# Tuning an antibody Fv against E7454_04635

The target was the putative regulatory protein E7454_04635 from Eubacteriales.

Target sequence: MKLMNIGFGSMIAASRLLAIVTPDSAPIKRLVQEARDRGMLIDASYGHKTKTVLLMDTDHIILSAVAPETLSARWTEGQEGEE

Starting antibody Fv: VH: QVQLQQSGPELVRPGASVKISCKASGYTFTYSEMNWVKQRPGQGLEWIGWIEPEDSDTKYNEKFKGKATLTVDKSSSTAFMQLSSLTSEDSAVYFCATFEDEPFKYWGQGTTVTVSS VL: DIVMTQAAFSNPVTLGTSASISCRSSKSLTDSFGNTMLYWYLQRPGQSPQLLIYRASNRHSGVPDRFSGSGSGTDFALRISRVEAEDVGVYYCGQFLEMPMTFGTGTKLELK

Predicted starting complex, target first:
């Protein structure tokens, strides 16, 4: 299992990540709020600007302060290690 | 390589304002927040606030609300901090510092502001 | 706000011996993921601070292995084995668990 750093030493399993999206659109904002209301939101931004919303295959939503481009590159590296 | 180049030293009068700059290179400016830190002798380091260059969103240490104003110019990859209503308590070295995976990973060289009566 | 406490001076050290710098927080720095949000920076004379240790015990890239961080909860230490002249400066601990981010007042490492 390859771990993916999402900032501040927080790690996720790269194989459990479904999507990397930004927090700007109304549909994503609704998903974040719904996850918060259901106890499925993990805020890993530590008071910094949320730049990325991570959709997990467990229905968790994770907020990260790391740029989506940076996380995308890490995701590609993690997937290569699982081949 | 990441570099943060700050503007030169400032000598200013009480009650005036000053605006200092921090030009970033070696990374994509809009990928990371820019932080500002104050250093006075004997008082160590104080975090002032951060600004997100993509949308100019900010968060300030409550101690510096009303004193510091953070802005950016995305086209020049430059962050700015304006200090208003200067007093002798504002005489310090001011650093910009950026985030990647960890806070304050890269620092500017510092800008000395001296407020003299 | 979380208060970070450091002594202003370490005990003076002889080149090649070890030094230890202490830092205490007013509140546990362990986050809900088990990470300890404690950081060490070195400011050499005339320079800006530089990152040495992130999350209590991890050396930043390019930092010699004679630097090591330890501790958890509220009590932390930075150890420098085989002190070199380039290690002279002020060492700051900082906590980044909660806003506002806060630092200790710094500990000056001096040679005998």

All structures and shifts in binding described here came from computation, not from experiment.

## Heavy CDR-H2 beside the target's His48 loop

The first mutant changed heavy tryptophan 50 to histidine (numbering runs sequentially along each chain) and ranked about level with the starting design. Tryptophan had hydrogen-bonded to the backbone of target Gly47 and rested against His48 and Lys49, whereas histidine only grazed His48. Heavy Lys59 took over the Gly47 bond, perhaps compensating. The starting design remained the template, meaning the best design so far, on which each mutant was built and against which it was judged.

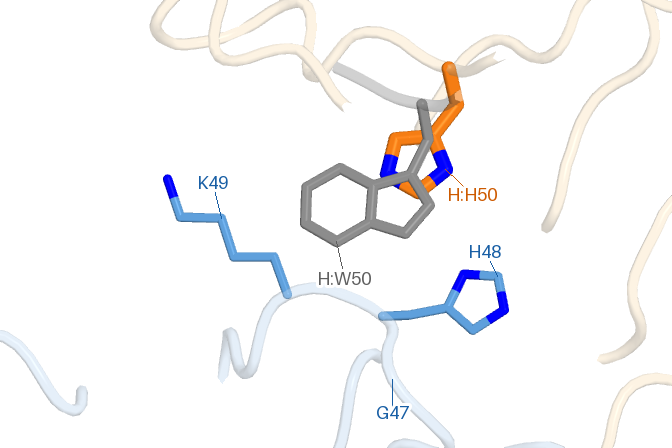
Heavy tryptophan 50 (gray) to histidine (orange), with target Gly47, His48 and Lys49 in blue. The close-ups each come from a single predicted structure, whose polar contacts are dashed; the description keeps to bonds found in a majority of the models.

## The light chain around target Phe8 and Tyr46

Mutating light phenylalanine 96 to methionine, in CDR-L3, was favored by the calculation, and this mutant became the template. Both residues only brushed target Tyr46, so direct contacts did not explain the gain. Elsewhere, heavy Glu33 gained a hydrogen bond to the target Lys49 backbone, and heavy Glu52 lost its packing against target Lys51.

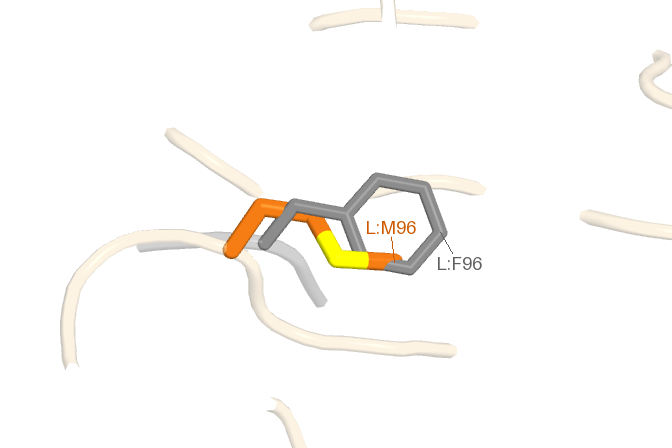
Light phenylalanine 96 to methionine, with no target residue close enough to draw.

Changing light methionine 37 to leucine, in CDR-L1, left the ranking essentially unchanged, so methionine stayed. Leucine lay against target Phe8 and Tyr46 just as methionine had, suggesting that either medium-sized nonpolar side chain suited these rings.

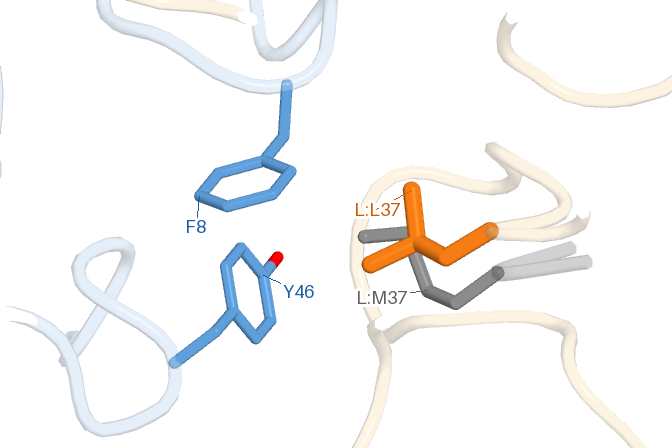
Light methionine 37 to leucine, with target Phe8 and Tyr46.

The mutation of light methionine 37 to tyrosine ranked far worse. Tyrosine still met both target rings and added hydrogen bonds to Tyr46 and the Phe8 backbone, but light Asp31 no longer packed against target Tyr46. The rigid ring may have crowded the site, at a cost the new bonds could not repay.

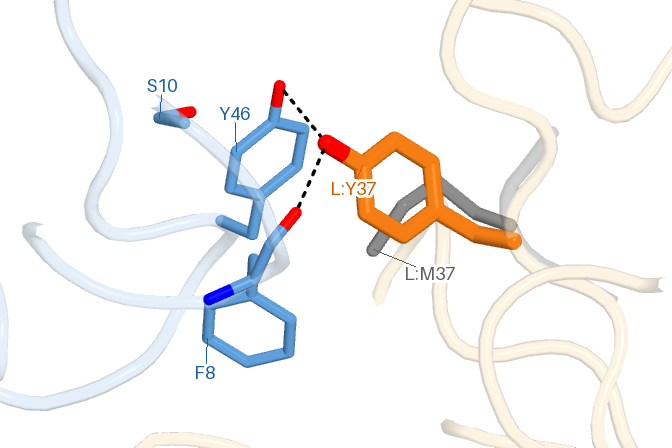
Light methionine 37 to tyrosine, with target Phe8, Ser10 and Tyr46.

## The heavy chain facing target Lys49 and Lys51

With heavy serine 32 changed to aspartate, in CDR-H1, the Fv was expected to be a weaker binder. Neither residue made more than glancing contact with target Lys51, so the added charge found no salt bridge. Heavy Tyr31 and Glu52 gained contacts with that lysine, but heavy Glu33 lost its bond to the target Lys49 backbone, possibly unsettled by an adjacent acid.

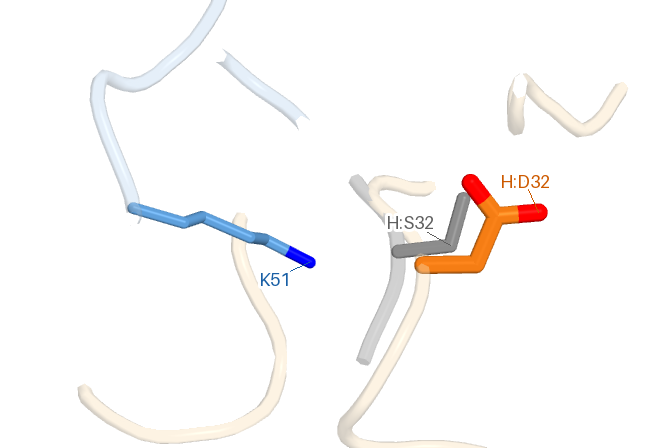
Heavy serine 32 to aspartate, with target Lys51.

The calculation disfavored heavy aspartate 57 to tyrosine, in CDR-H2. Tyrosine still leaned on target Lys49 but could not replace aspartate's salt bridge to it. Losing that charge pair probably mattered, although nearby hydrogen bonds also rearranged.

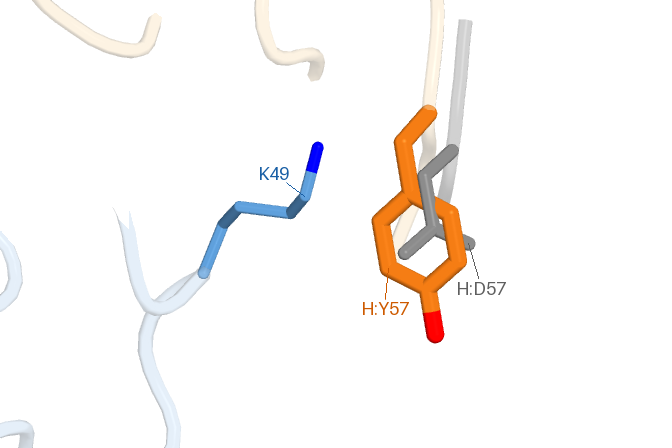
Heavy aspartate 57 to tyrosine, with target Lys49.

Heavy glutamate 33 to glutamine, in CDR-H1, ranked better and entered the template. Glutamine kept the hydrogen bond to the target Lys49 backbone and settled against that residue, giving up glutamate's bond and packing with target His48. Heavy Phe99 now reached His48, and heavy Glu52 again lay against target Lys51. A neutral amide may have been cheaper to bury than a carboxylate here.

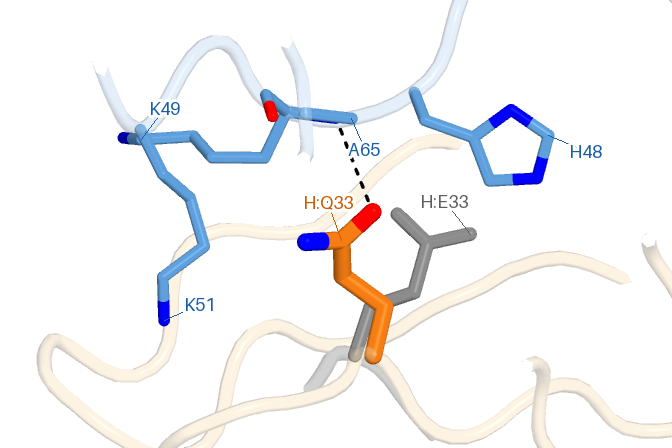
Heavy glutamate 33 to glutamine, with target His48, Lys49, Lys51 and Ala65.

## Heavy CDR-H3 over target Phe8

Changing heavy glutamate 102 to methionine gave a predicted stronger binder, which became the template. Glutamate had scarcely reached target Phe8 and Gly9, whereas methionine nestled against both, plausibly because a nonpolar chain suited that surface. Heavy Glu54 also gained a salt bridge to target Lys51, and heavy Asp101 a hydrogen bond to target Asn5, while light Arg55 lost contact with target Phe8.

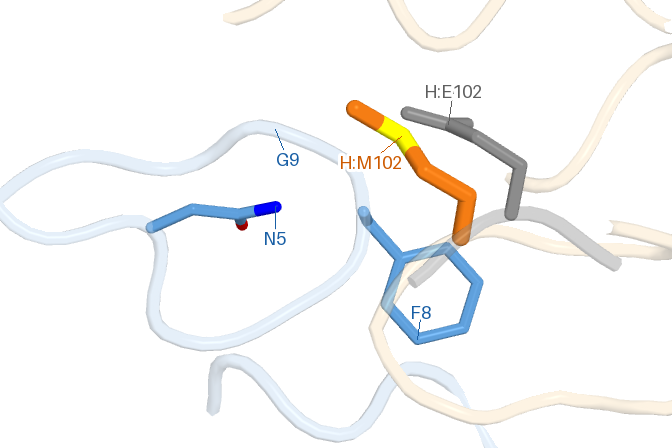
Heavy glutamate 102 to methionine, with target Asn5, Phe8 and Gly9.

Heavy phenylalanine 99 to tryptophan was strongly disfavored. The larger ring kept the contacts with target Phe8, His48 and Ala65 and added Gly7 and Val66, while heavy Glu54 lost its salt bridge. The extra contact may have reflected crowding in a space that phenylalanine already filled.

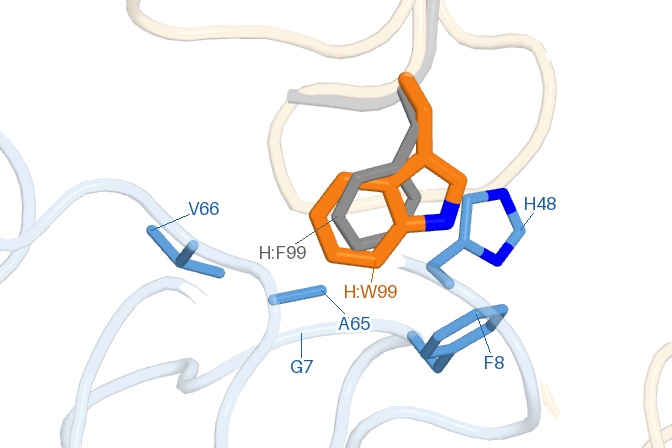
Heavy phenylalanine 99 to tryptophan, with target Gly7, Phe8, His48, Ala65 and Val66.

## Along heavy CDR-H1 and CDR-H2

The calculation was indifferent to heavy tyrosine 31 to leucine, and the template kept tyrosine. Leucine covered the same target residues, Ala67 and Glu69, so the aromatic ring seemed dispensable. Heavy Glu54 lost its salt bridge here too, suggesting that this loss alone did not explain the result for heavy Trp99.

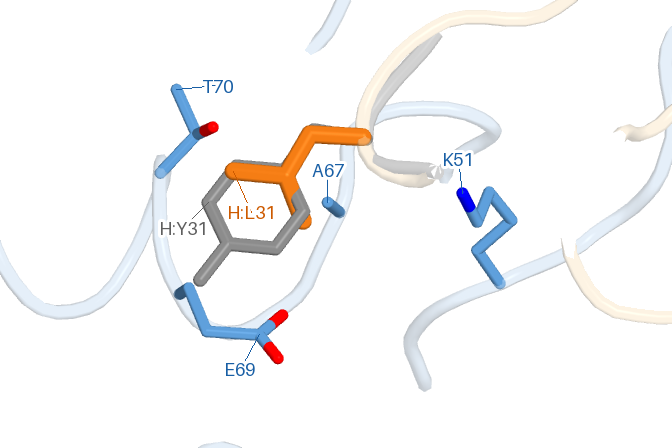
Heavy tyrosine 31 to leucine, with target Lys51, Ala67, Glu69 and Thr70.

Heavy serine 56 to glycine ranked about the same and was not adopted. Neither residue at this CDR-H2 position made a lasting contact with the target.

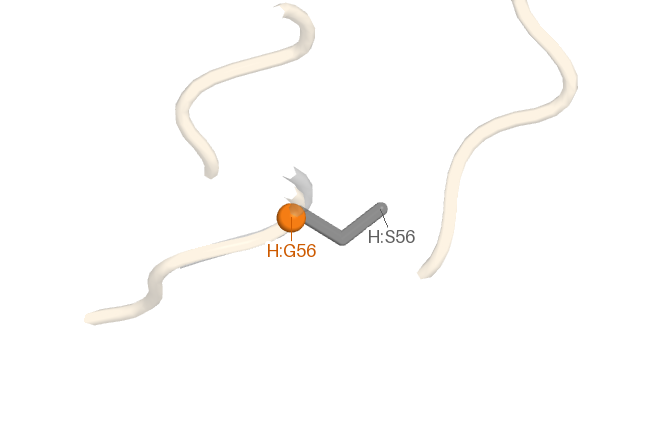
Heavy serine 56 to glycine, with no target residue near enough to show.

Mutating heavy tryptophan 50 to tyrosine made no clear difference to predicted binding, and tryptophan stayed. Tyrosine still touched target His48 and bonded to the Lys49 backbone, as heavy Gln33 gave up both roles. Heavy Lys59 again supplied the bond to target Gly47, which may explain why both smaller rings were tolerated.

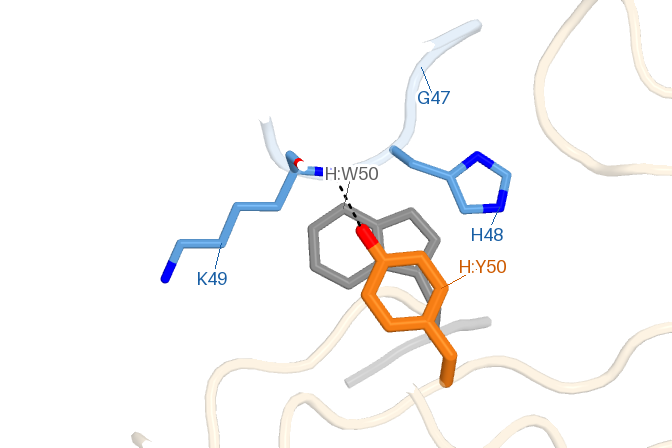
Heavy tryptophan 50 to tyrosine, with target Gly47, His48 and Lys49.

## Light CDR-L1 and the target's aromatic rings

Light aspartate 31 to glutamate ranked worse. Aspartate had both hydrogen-bonded to target Tyr46 and lain against it, but glutamate hardly touched it. With the charge unchanged, the extra length probably misplaced the carboxylate.

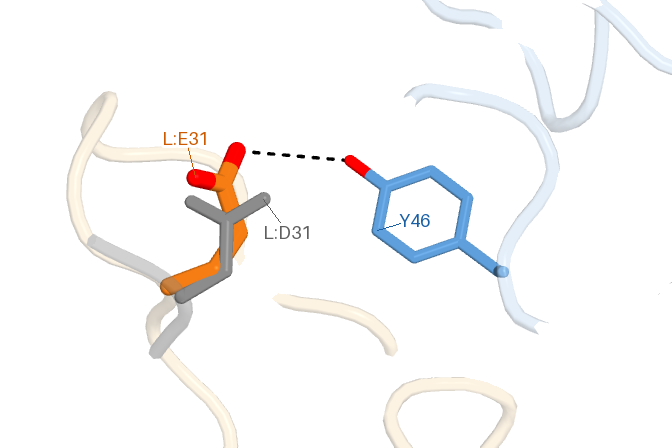
Light aspartate 31 to glutamate, with target Tyr46.

Changing light tyrosine 39 to threonine was expected to weaken binding. Tyrosine had pressed against target Phe8 and hydrogen-bonded to its backbone, while threonine, apparently too short, held no stable contact. Heavy Asp101 also lost hold of target Asn5, and heavy Met102 of target Gly9.

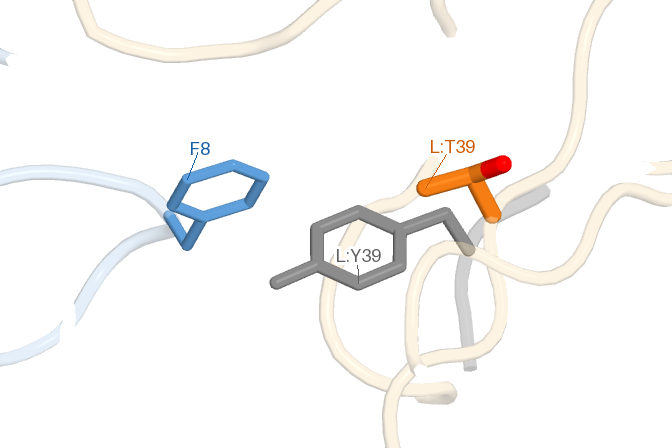
Light tyrosine 39 to threonine, with target Phe8.

## Heavy CDR-H3 along target Asn5 to Gly9

The mutant carrying heavy proline 103 to valine ranked far worse. Proline had sat against target Phe8, but valine made no persistent contact. Despite some gains elsewhere, heavy Thr30 lost its bond to target Lys51, and heavy Tyr31 left target Ala67 and Glu69. Such distant changes suggested that proline's rigid backbone helped set how the Fv docked.

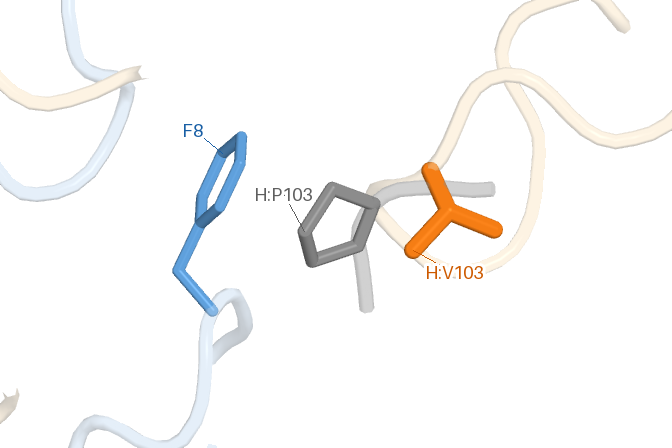
Heavy proline 103 to valine, with target Phe8.

Heavy aspartate 101 to glutamate was disfavored by the calculation. Glutamate kept the salt bridge to target Arg74 and the backbone bond to target Phe8, and added one to Gly9. However, it lost the contacts with target Asn5 and the packing against Arg74, and heavy Met102 slipped off target Phe8. The shorter acid apparently fitted more snugly.

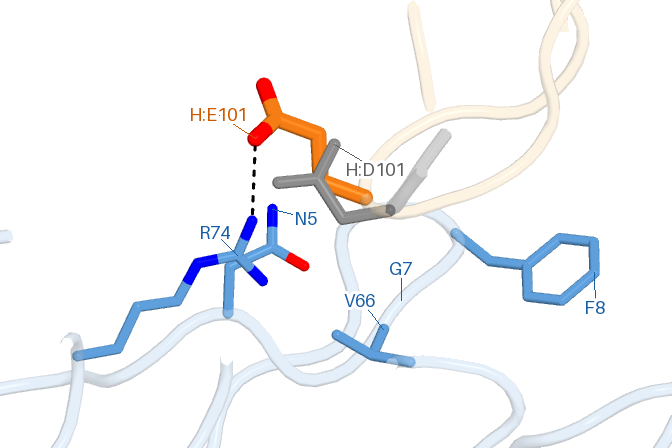
Heavy aspartate 101 to glutamate, with target Asn5, Gly7, Phe8, Val66 and Arg74.

## Light CDR-L1 at target Tyr46

After mutation of light aspartate 31 to leucine, the Fv was expected to be a much weaker binder. Leucine touched target Tyr46 but could not hydrogen-bond to it, and heavy Thr30 and Gln33 lost contacts with the target's lysines. Glutamate had also lost the Tyr46 bond, so the position seemed to need a precisely placed polar group.

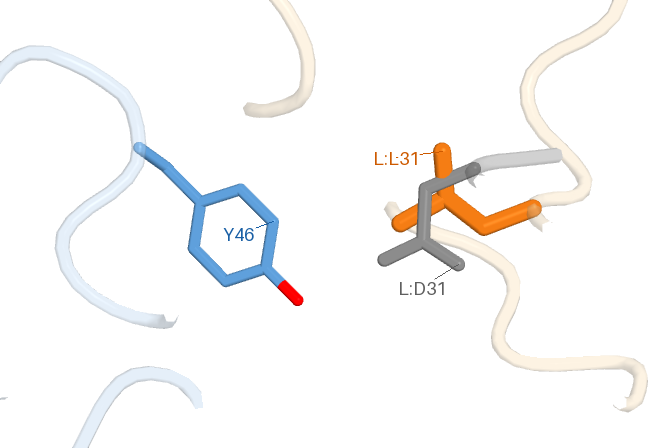
Light aspartate 31 to leucine, with target Tyr46.

## The whole interface

The best design combined light phenylalanine 96 to methionine, heavy glutamate 33 to glutamine and heavy glutamate 102 to methionine. It ranked far better than the start, and its interface was predicted with confidence. In this model, light Met96 also rested against target Phe8.

Final sequence: VH: QVQLQQSGPELVRPGASVKISCKASGYTFTYSQMNWVKQRPGQGLEWIGWIEPEDSDTKYNEKFKGKATLTVDKSSSTAFMQLSSLTSEDSAVYFCATFEDMPFKYWGQGTTVTVSS VL: DIVMTQAAFSNPVTLGTSASISCRSSKSLTDSFGNTMLYWYLQRPGQSPQLLIYRASNRHSGVPDRFSGSGSGTDFALRISRVEAEDVGVYYCGQMLEMPMTFGTGTKLELK

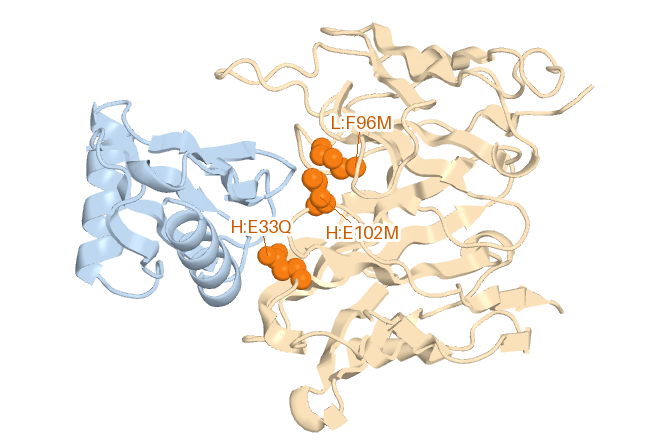
The final complex, with the target pale blue, the binder pale orange and side chains that differ from the start as orange spheres.

The predictions favored a close-fitting, largely nonpolar enclosure for target Phe8: heavy Phe99, Met102 and Pro103, light Tyr39 and Met96, and methionine or leucine at light 37. Around it they favored short acids with specific partners, namely light Asp31 for target Tyr46, heavy Asp57 for target Lys49, and heavy Asp101 for target Asn5 and Arg74. Neutral glutamine was preferred at heavy 33, while heavy 31, 50 and 56 tolerated the replacements tried.

The calculations argued against larger rings at heavy 99 or light 37, a short side chain at light 39, and giving up heavy Pro103. They also disfavored lengthening the aspartates at light 31 and heavy 101, trading away those at light 31 and heavy 57, and placing acids at heavy 32, 33 or 102, where they formed no salt bridge with the target.